A surface of strands, loops and short helices, where prolines and other nonpolar residues lie among charged ones, asks a binder to cover hydrocarbon without leaving polar groups stranded. Peptide deformylase 2 from Pseudomonadota posed this problem to a 76-residue helical minibinder.

Target sequence: MIRNILKMGDERLLRIAPPVPAEMFGSSELETLIADMFETMHSVGGVGLAAPQIGIDLQLVIFGFERSERYPQAEAVPQTILLNPLITPLHPGVEEGWEGCLSVPGLRGMVDRYQSIRYEGFDPDGQPIERIAHGFHARVVQHECDHLIGRLYPSRITDFSKFGFMDVMFPDMDPNADE

Starting binder: MSEGFILYKKMLEEDFDTDELYEQYSWALPYRKRFLEFAKEKKNPDPELIEYAEEIIKEIEEVLKELDEKRKKEKQ

Folding the sequences together gives this model.
């Protein structure tokens, strides 16, 4: 089922999400929620989605793609269902990059993210996920996990001359392209 | 599984803002402990999953101790 995506200004996007409780792993309720999240994300051309963006107050994110029309030079990001994540930067170095968000439609902004991170958490069956990620992969994970602590990417922008409407700043880009 | 924590410990030797990391790890610890108890209470417990959960809790506790010491120095 396609779920309603909350837009910036909705207070539910500012909450700190509780972890997915242990008894929910492997449940049909979780399976249905994840299926709805993928259907919702794909229906709007997204490359990531967090449960708080559809009004579900849980530490659950999905992300990944093999090829992005928006970022044709980006390395593939493995399709991932990540529960109860923990992110650790591997060094203090950051890299700037353009971000967009399904909850901030039509806009793009330049955001600094850690260039290299470790992320860990669990899949829906409670099996561990642990990965080291760099560059765009690291950016996607940091962006999605920010939703779990009530942070939207505009709150991390430092140069507002690099924040605006996509159809003005990138006029040759399909406005329905990937996030 | 622990390679990220090895690299993280090396990163802690550098001058780094630790407040956000401390809060994230502090929020994670009690839920990792609850997950461990749930995994042990299953009728057919998975010993590899239990070992992983125990190792992660130990690593989180160690990192929190080191972050707390670093945060106190930065605020003095």
């Amino acid at each position: 089922m396609i779920r309603n995506i909350l837009k910036m200004g909705d207070e539910r996007l500012l909450r700190i999400a509780p972890p997915v409780p242990a008894e929910m792993f492997g449940s049909s309720e979780l399976e249905t929620l994840i299926a709805d999240m993928f259907e919702t994300m794909h229906s709007v051309g997204g490359v990531g989605l967090a449960a708080p963006q559809i009004g579900i107050d849980l530490q659950l994110v999905i992300f990944g793609f093999e090829r992005s029309e928006r970022y044709p030079q980006a390395e593939a990001v493995p399709q991932t269902i990540l529960l109860n994540p923990l992110i650790t930067p591997l060094h203090p170095g950051v890299e700037e990059g353009w971000e967009g968000c399904l909850s901030v439609p039509g806009l793009r902004g330049m955001v600094d993210r850690y260039q290299s991170i470790r992320y860990e958490g669990f899949d829906p069956d409670g099996q561990p996920i642990e990965r080291i990620a760099h560059g765009f992969h690291a950016r996607v994970v940091q962006h999605e996990c920010d939703h779990l602590i009530g942070r939207l990417y505009p709150s991390r922008i430092t140069d507002f001359s690099k924040f605006g409407f996509m159809d003005v700043m990138f006029p040759d880009m399909d406005p329905n392209a990937d996030e | 599984m622990s390679e990220g924590f090895i690299l993280y410990k090396k990163m802690l030797e550098e001058d780094f803002d630790t407040d956000e990391l401390y809060e994230q790890y502090s929020w994670a610890l009690p839920y990792r402990k609850r997950f461990l108890e749930f995994a042990k209470e299953k009728k057919n417990p998975d010993p590899e999953l239990i070992e992983y959960a125990e190792e992660i809790i130990k690593e989180i506790e160690e990192v929190l101790k080191e972050l707390d010491e670093k945060r106190k120095k930065e605020k003095q």

All structures were predicted, and every effect came from comparing modelled interfaces rather than from measurement. Each design altered one binder residue in the incumbent, the best design so far. The starting binder had no reliable placement on the target.

## Design 1: Ser2→Asn

Ser2, in the binder's opening loop, had no assignable partner. The predicted effect of Ser2→Asn was negligible, and the incumbent stayed. Exchanging small polar residues left the placement uncertain.

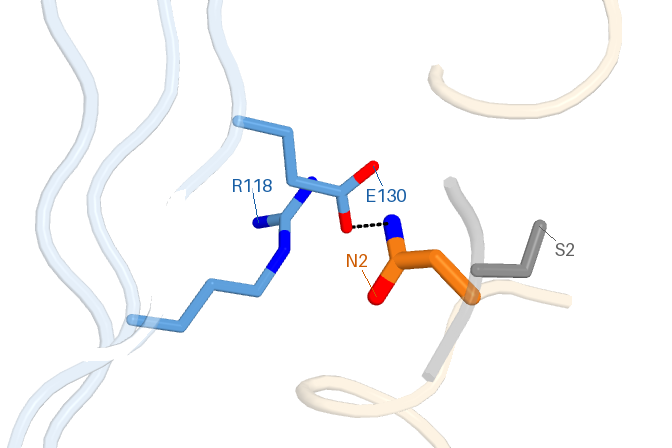
Ser2→Asn near target Arg118 and Glu130, with the old side chain gray, the new one orange and target residues blue. Each close-up shows one of several predicted models, with close polar atoms joined by dashes; the text goes by what most predictions agree on, which may be fewer bonds.

## Design 2: Arg32→Ser

Arg32, in the second helix, also lacked defined contacts. For predicted binding, Arg32→Ser was harmful, and it was dropped. The complex remained unresolved, so no contact could explain the loss.

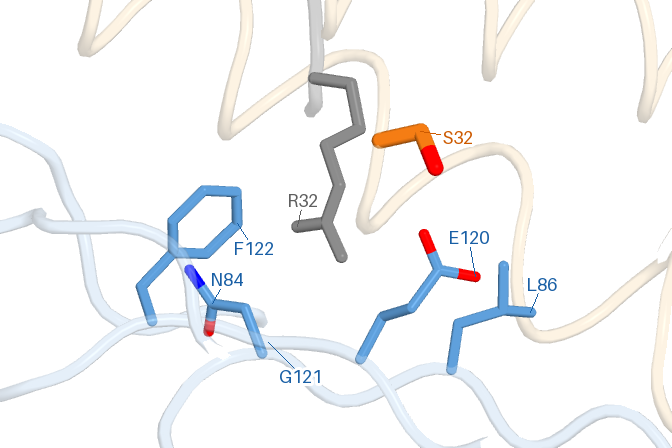
Arg32→Ser with target Asn84, Leu86 and Phe122.

## Design 3: Leu21→Lys

Leu21, earlier in that helix, had no established partner. Leu21→Lys produced a loss in modelled binding and was discarded. Placement was still unreliable, although a charge may have been unwelcome at a nonpolar position.

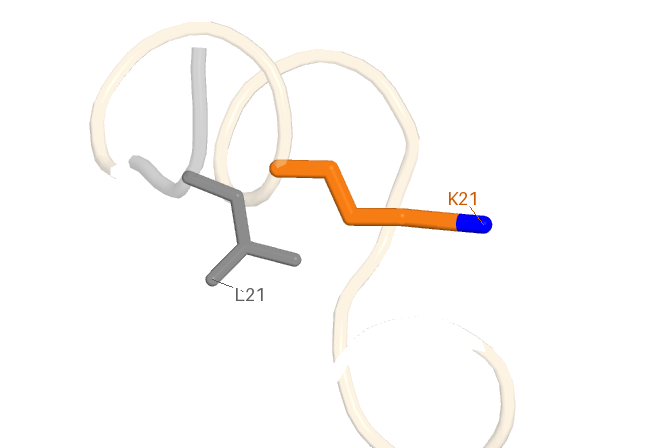
Leu21→Lys, with the old binder laid onto the new pose and no target residue close enough to draw.

## Design 4: Tyr8→Phe

Tyr8 lay in the first helix, its contacts likewise undefined. With Tyr8→Phe, the incumbent was predicted to be far outperformed, and the change was carried forward. The binder now had a credible placement, with Phe8 against target Thr88. Removing the hydroxyl probably let the ring settle there without the cost of burying a polar group.

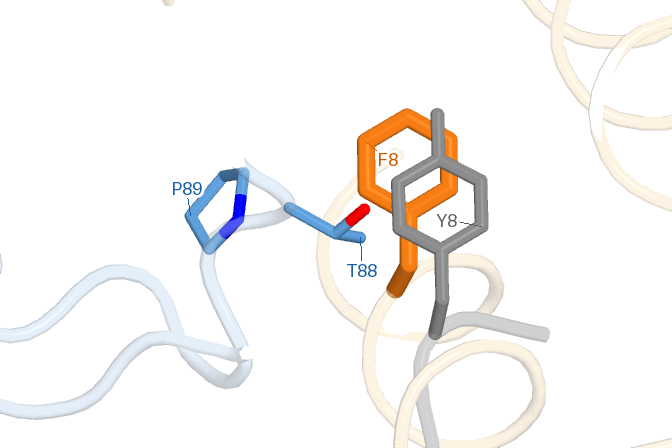
Tyr8→Phe with target Thr88 and Pro89.

## Design 5: Met11→Ile

Met11, in the first helix, touched target Pro89, His91, Pro92 and Tyr114. Computed affinity decreased with Met11→Ile, so methionine stayed. Isoleucine reached only target Leu90 and His91, while binder Phe16 picked up Pro92. A shorter, branched side chain apparently could not follow this patch as flexible methionine did.

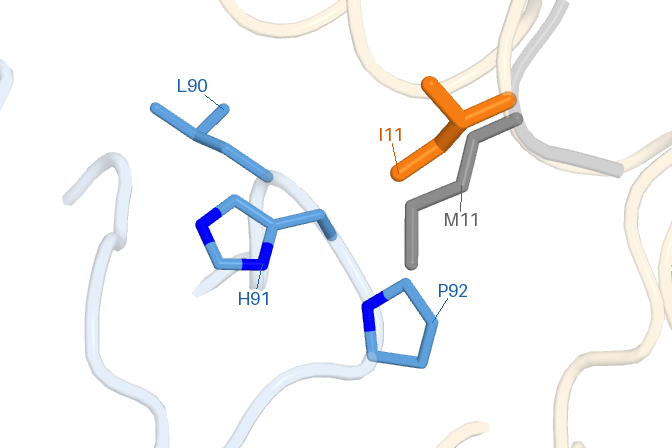
Met11→Ile with target Leu90, His91 and Pro92, the old binder laid onto the new pose.

## Design 6: Tyr52→Leu

Tyr52, in the third helix, hydrogen-bonded to target Glu120 and rested on Pro128. After Tyr52→Leu, the binder was expected to grip more loosely, and the change was rejected. Leucine kept the proline contact but could not form the hydrogen bond. Elsewhere, binder Gln24 and Trp27 gained contacts, while binder Tyr31 lost its hydrogen bonds and Glu20 its salt bridge to target Arg151. The cost may thus have been spread across the interface.

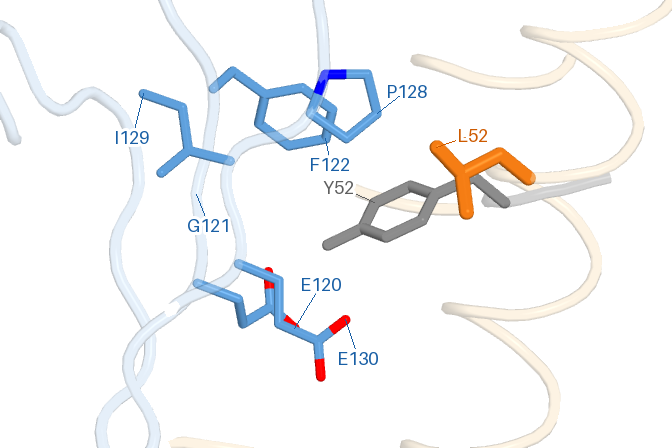
Tyr52→Leu with target Glu120, Phe122 and Pro128.

## Design 7: Tyr52→Phe

Tyr52 still linked target Glu120 and Pro128. The computed effect of Tyr52→Phe was a large reduction in engagement, and tyrosine stayed. The binder could no longer be placed reliably. The ring alone seemed insufficient, though the missing hydroxyl did not explain why leucine had fared better.

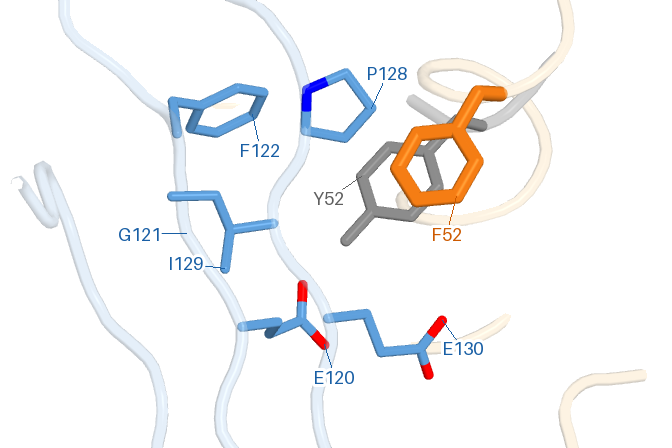
Tyr52→Phe with target Glu120, Pro128 and Glu130.

## Design 8: Leu49→Ile

Leu49, a turn earlier in the third helix, also lay against target Pro128. Leu49→Ile was detrimental to predicted binding and was not kept. Isoleucine met target Gln127 instead; binder Tyr52 gained target Phe122, but binder Tyr31 lost target Asn84 and its hydrogen bond to Val20. Moving the branch toward the backbone probably spoiled the fit around the proline.

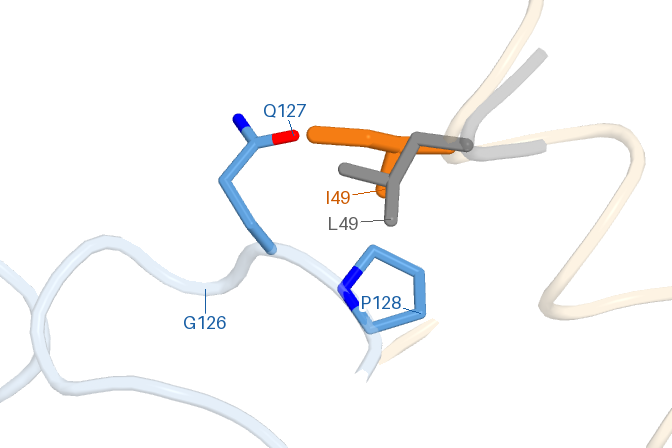
Leu49→Ile with target Gly126, Gln127 and Pro128.

## Design 9: Tyr52→Asn

The incumbent's Tyr52 offered a hydroxyl to target Glu120 and a ring to Pro128. Tyr52→Asn brought a large loss in modelled binding and was set aside. No dependable arrangement remained. Asparagine can donate hydrogen bonds, but presumably lacked tyrosine's reach and nonpolar surface.

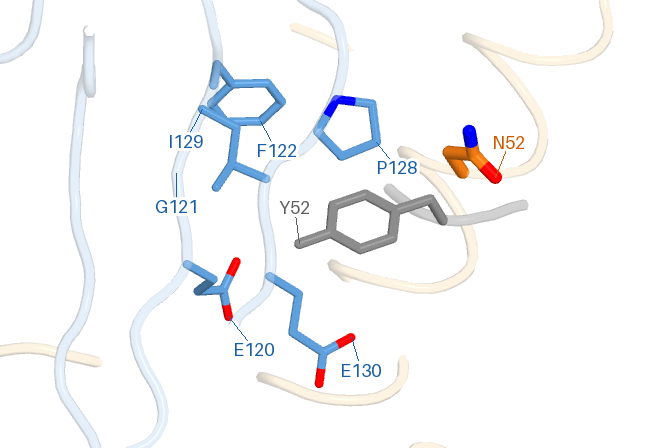
Tyr52→Asn with target Glu120, Phe122 and Pro128.

## Design 10: Phe8→Glu

Phe8 leaned on target Thr88. Against Phe8→Glu, the incumbent was predicted to remain by far the better binder. Glutamate found no lasting partner. Binder Leu7 lost target Leu90, and binder Met11 lost His91 and Pro92, which binder Phe16 now touched along with Pro89. As with tyrosine, polarity here appeared to unsettle the first helix's fit.

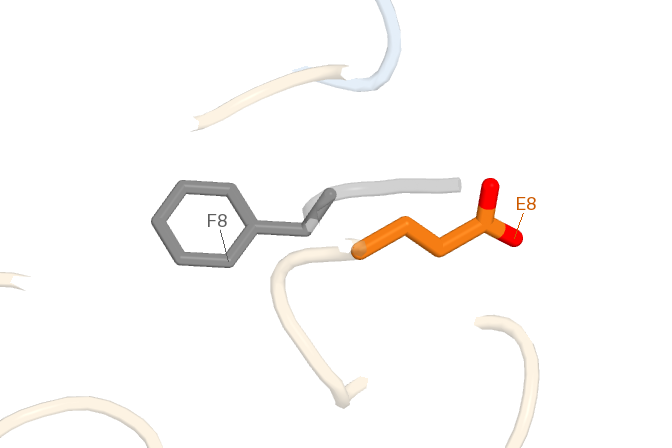
Phe8→Glu, with the old binder laid onto the new pose and no target residue near enough to show.

## Design 11: Tyr31→His

Tyr31, in the second helix, touched target Pro19, Val20 and Asn84, hydrogen-bonding to Asn84 and the Val20 backbone. With Tyr31→His, computed affinity roughly matched that of the incumbent, which was retained. Histidine kept only the Pro19 contact, suggesting that the two hydrogen bonds had contributed little net benefit.

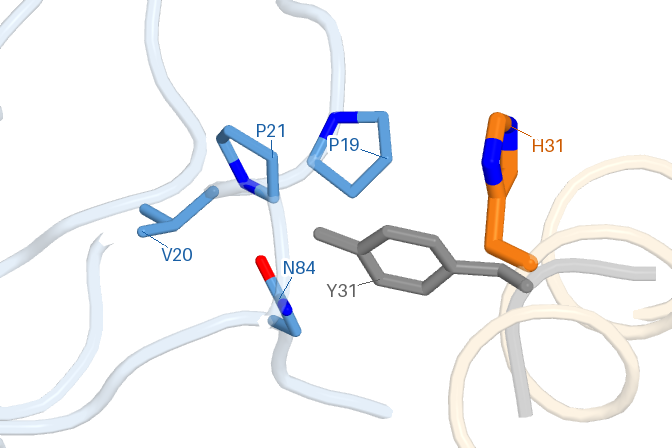
Tyr31→His with target Pro19, Val20 and Asn84.

## Design 12: Tyr31→Ile

Tyr31 still held its contacts with target Pro19, Val20 and Asn84. After Tyr31→Ile, the binder was expected to grip far more tightly, and this design became the incumbent. Isoleucine nestled against Pro19 and Asn84 without hydrogen bonds. Binder Trp27 gained target Ile149, while the salt bridge from binder Glu20 to target Arg151 disappeared. A compact hydrocarbon probably seated the helix better than either polar ring.

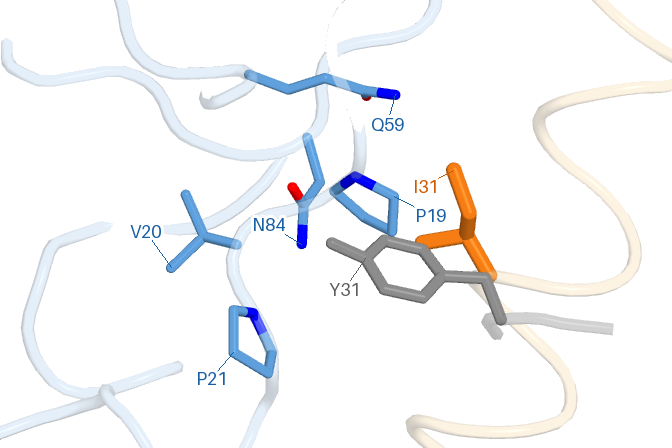
Tyr31→Ile with target Pro19, Val20 and Asn84.

## Design 13: Met11→Gln

Met11 now spanned target Pro89, Leu90, His91, Pro92 and Tyr114. Met11→Gln greatly reduced predicted engagement and was rejected. The binder adopted a different position, with glutamine only grazing target Tyr114 and Arg156. Since glutamine has similar length and isoleucine is nonpolar, this patch seemed to need reach and nonpolar character together.

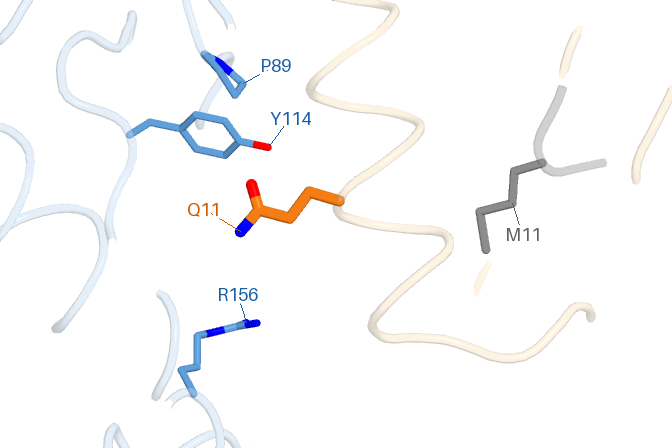
Met11→Gln with target Pro89, Tyr114 and Arg156, the old binder laid onto the new pose.

## Design 14: Phe38→Tyr

Phe38, late in the second helix, touched target Ala22 and Glu23. For modelled binding, Phe38→Tyr was inconsequential, and phenylalanine stayed. Tyrosine met target Ala22 and Phe25, while binder Glu3 lost target Ile132. The added hydroxyl may have remained accessible to water.

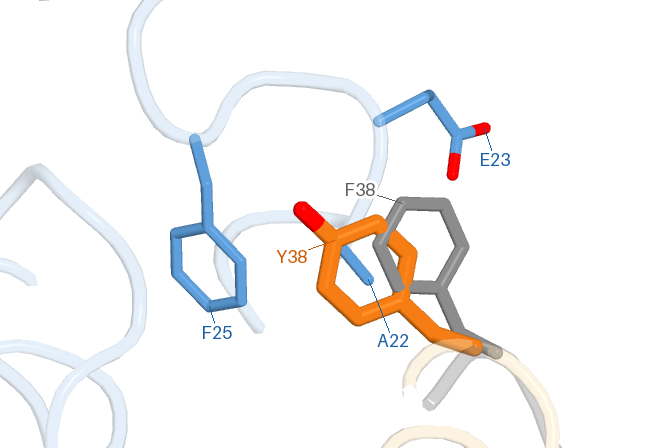
Phe38→Tyr with target Ala22, Glu23 and Phe25.

## Design 15: Tyr52→Phe

In this incumbent, Tyr52 rested on target Pro128 without a hydrogen bond to Glu120. Tyr52→Phe produced a large loss in predicted binding and was discarded. Phenylalanine kept the proline contact, but binder Glu3 lost target Ile132 and binder Phe35 lost target Phe25. The Glu120 hydrogen bond therefore could not fully account for the preference for tyrosine, which the local contacts left unexplained.

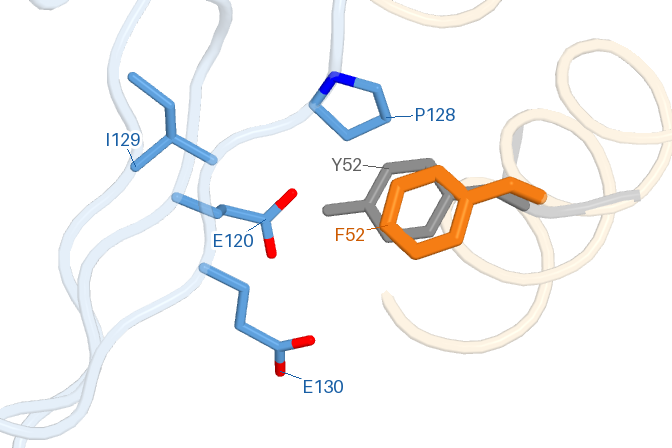
Tyr52→Phe with target Glu120, Pro128 and Ile129.

## Design 16: Arg32→Pro

Arg32 hydrogen-bonded to the backbone of target Asn84 and lay against Phe122. The incumbent was predicted to bind far better than the Arg32→Pro design, and so remained. The complex lost its defined arrangement. Proline probably distorted the helix, besides removing a long hydrogen-bond donor that serine had also failed to replace.

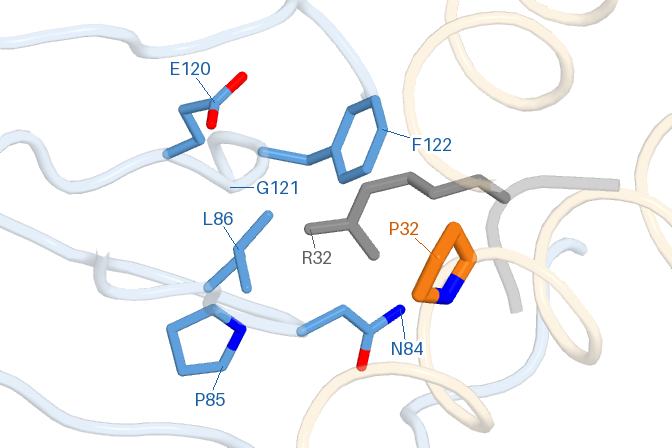
Arg32→Pro with target Asn84, Leu86 and Phe122.

## What the target asks of a binder

The best design overall was Design 12, carrying Tyr8→Phe/Tyr31→Ile. It had a confidently modelled interface and far better predicted binding than the start.

Final binder: MSEGFILFKKMLEEDFDTDELYEQYSWALPIRKRFLEFAKEKKNPDPELIEYAEEIIKEIEEVLKELDEKRKKEKQ

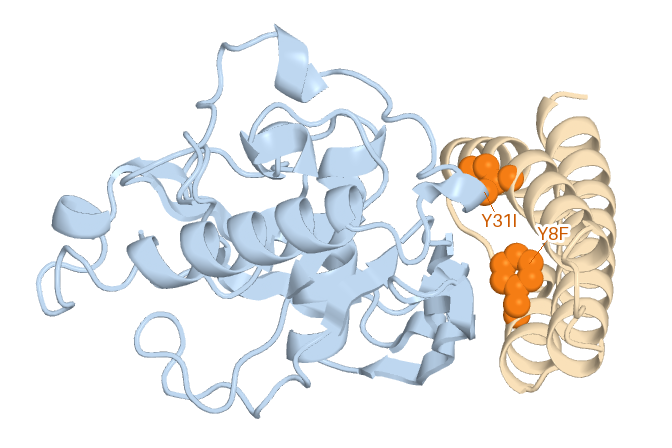
The final complex, with the target pale blue, the binder pale orange and the changed side chains as orange spheres.

The predictions favored nonpolar side chains of particular shapes: binder Phe8 against target Thr88, long and flexible Met11 across the target's Pro89–Pro92 loop and Tyr114, and compact Ile31 against target Pro19 and Asn84. Around target Pro128, they favored binder Leu49 and Tyr52, the latter over every replacement tried. Binder Arg32 supplied both a backbone hydrogen bond and contact with target Phe122, and binder Leu21 covered target Pro89. Position 38 accepted either aromatic residue tested.

Other modelled contacts went untested, including binder Tyr25's hydrogen bond to target Thr88 and salt bridges from binder Glu59 and Glu20 to target Arg118 and Arg156, respectively. Binder Glu20 also sat near the like charge of target Asp146.

The predictions argued against polar groups at binder positions 8 and 11, lysine at 21, isoleucine at 11 or 49, and serine or proline at 32. They rewarded fit more consistently than added hydrogen bonds, yet each hydroxyl had to be judged in place: its removal was favored at position 8 and strongly disfavored at 52.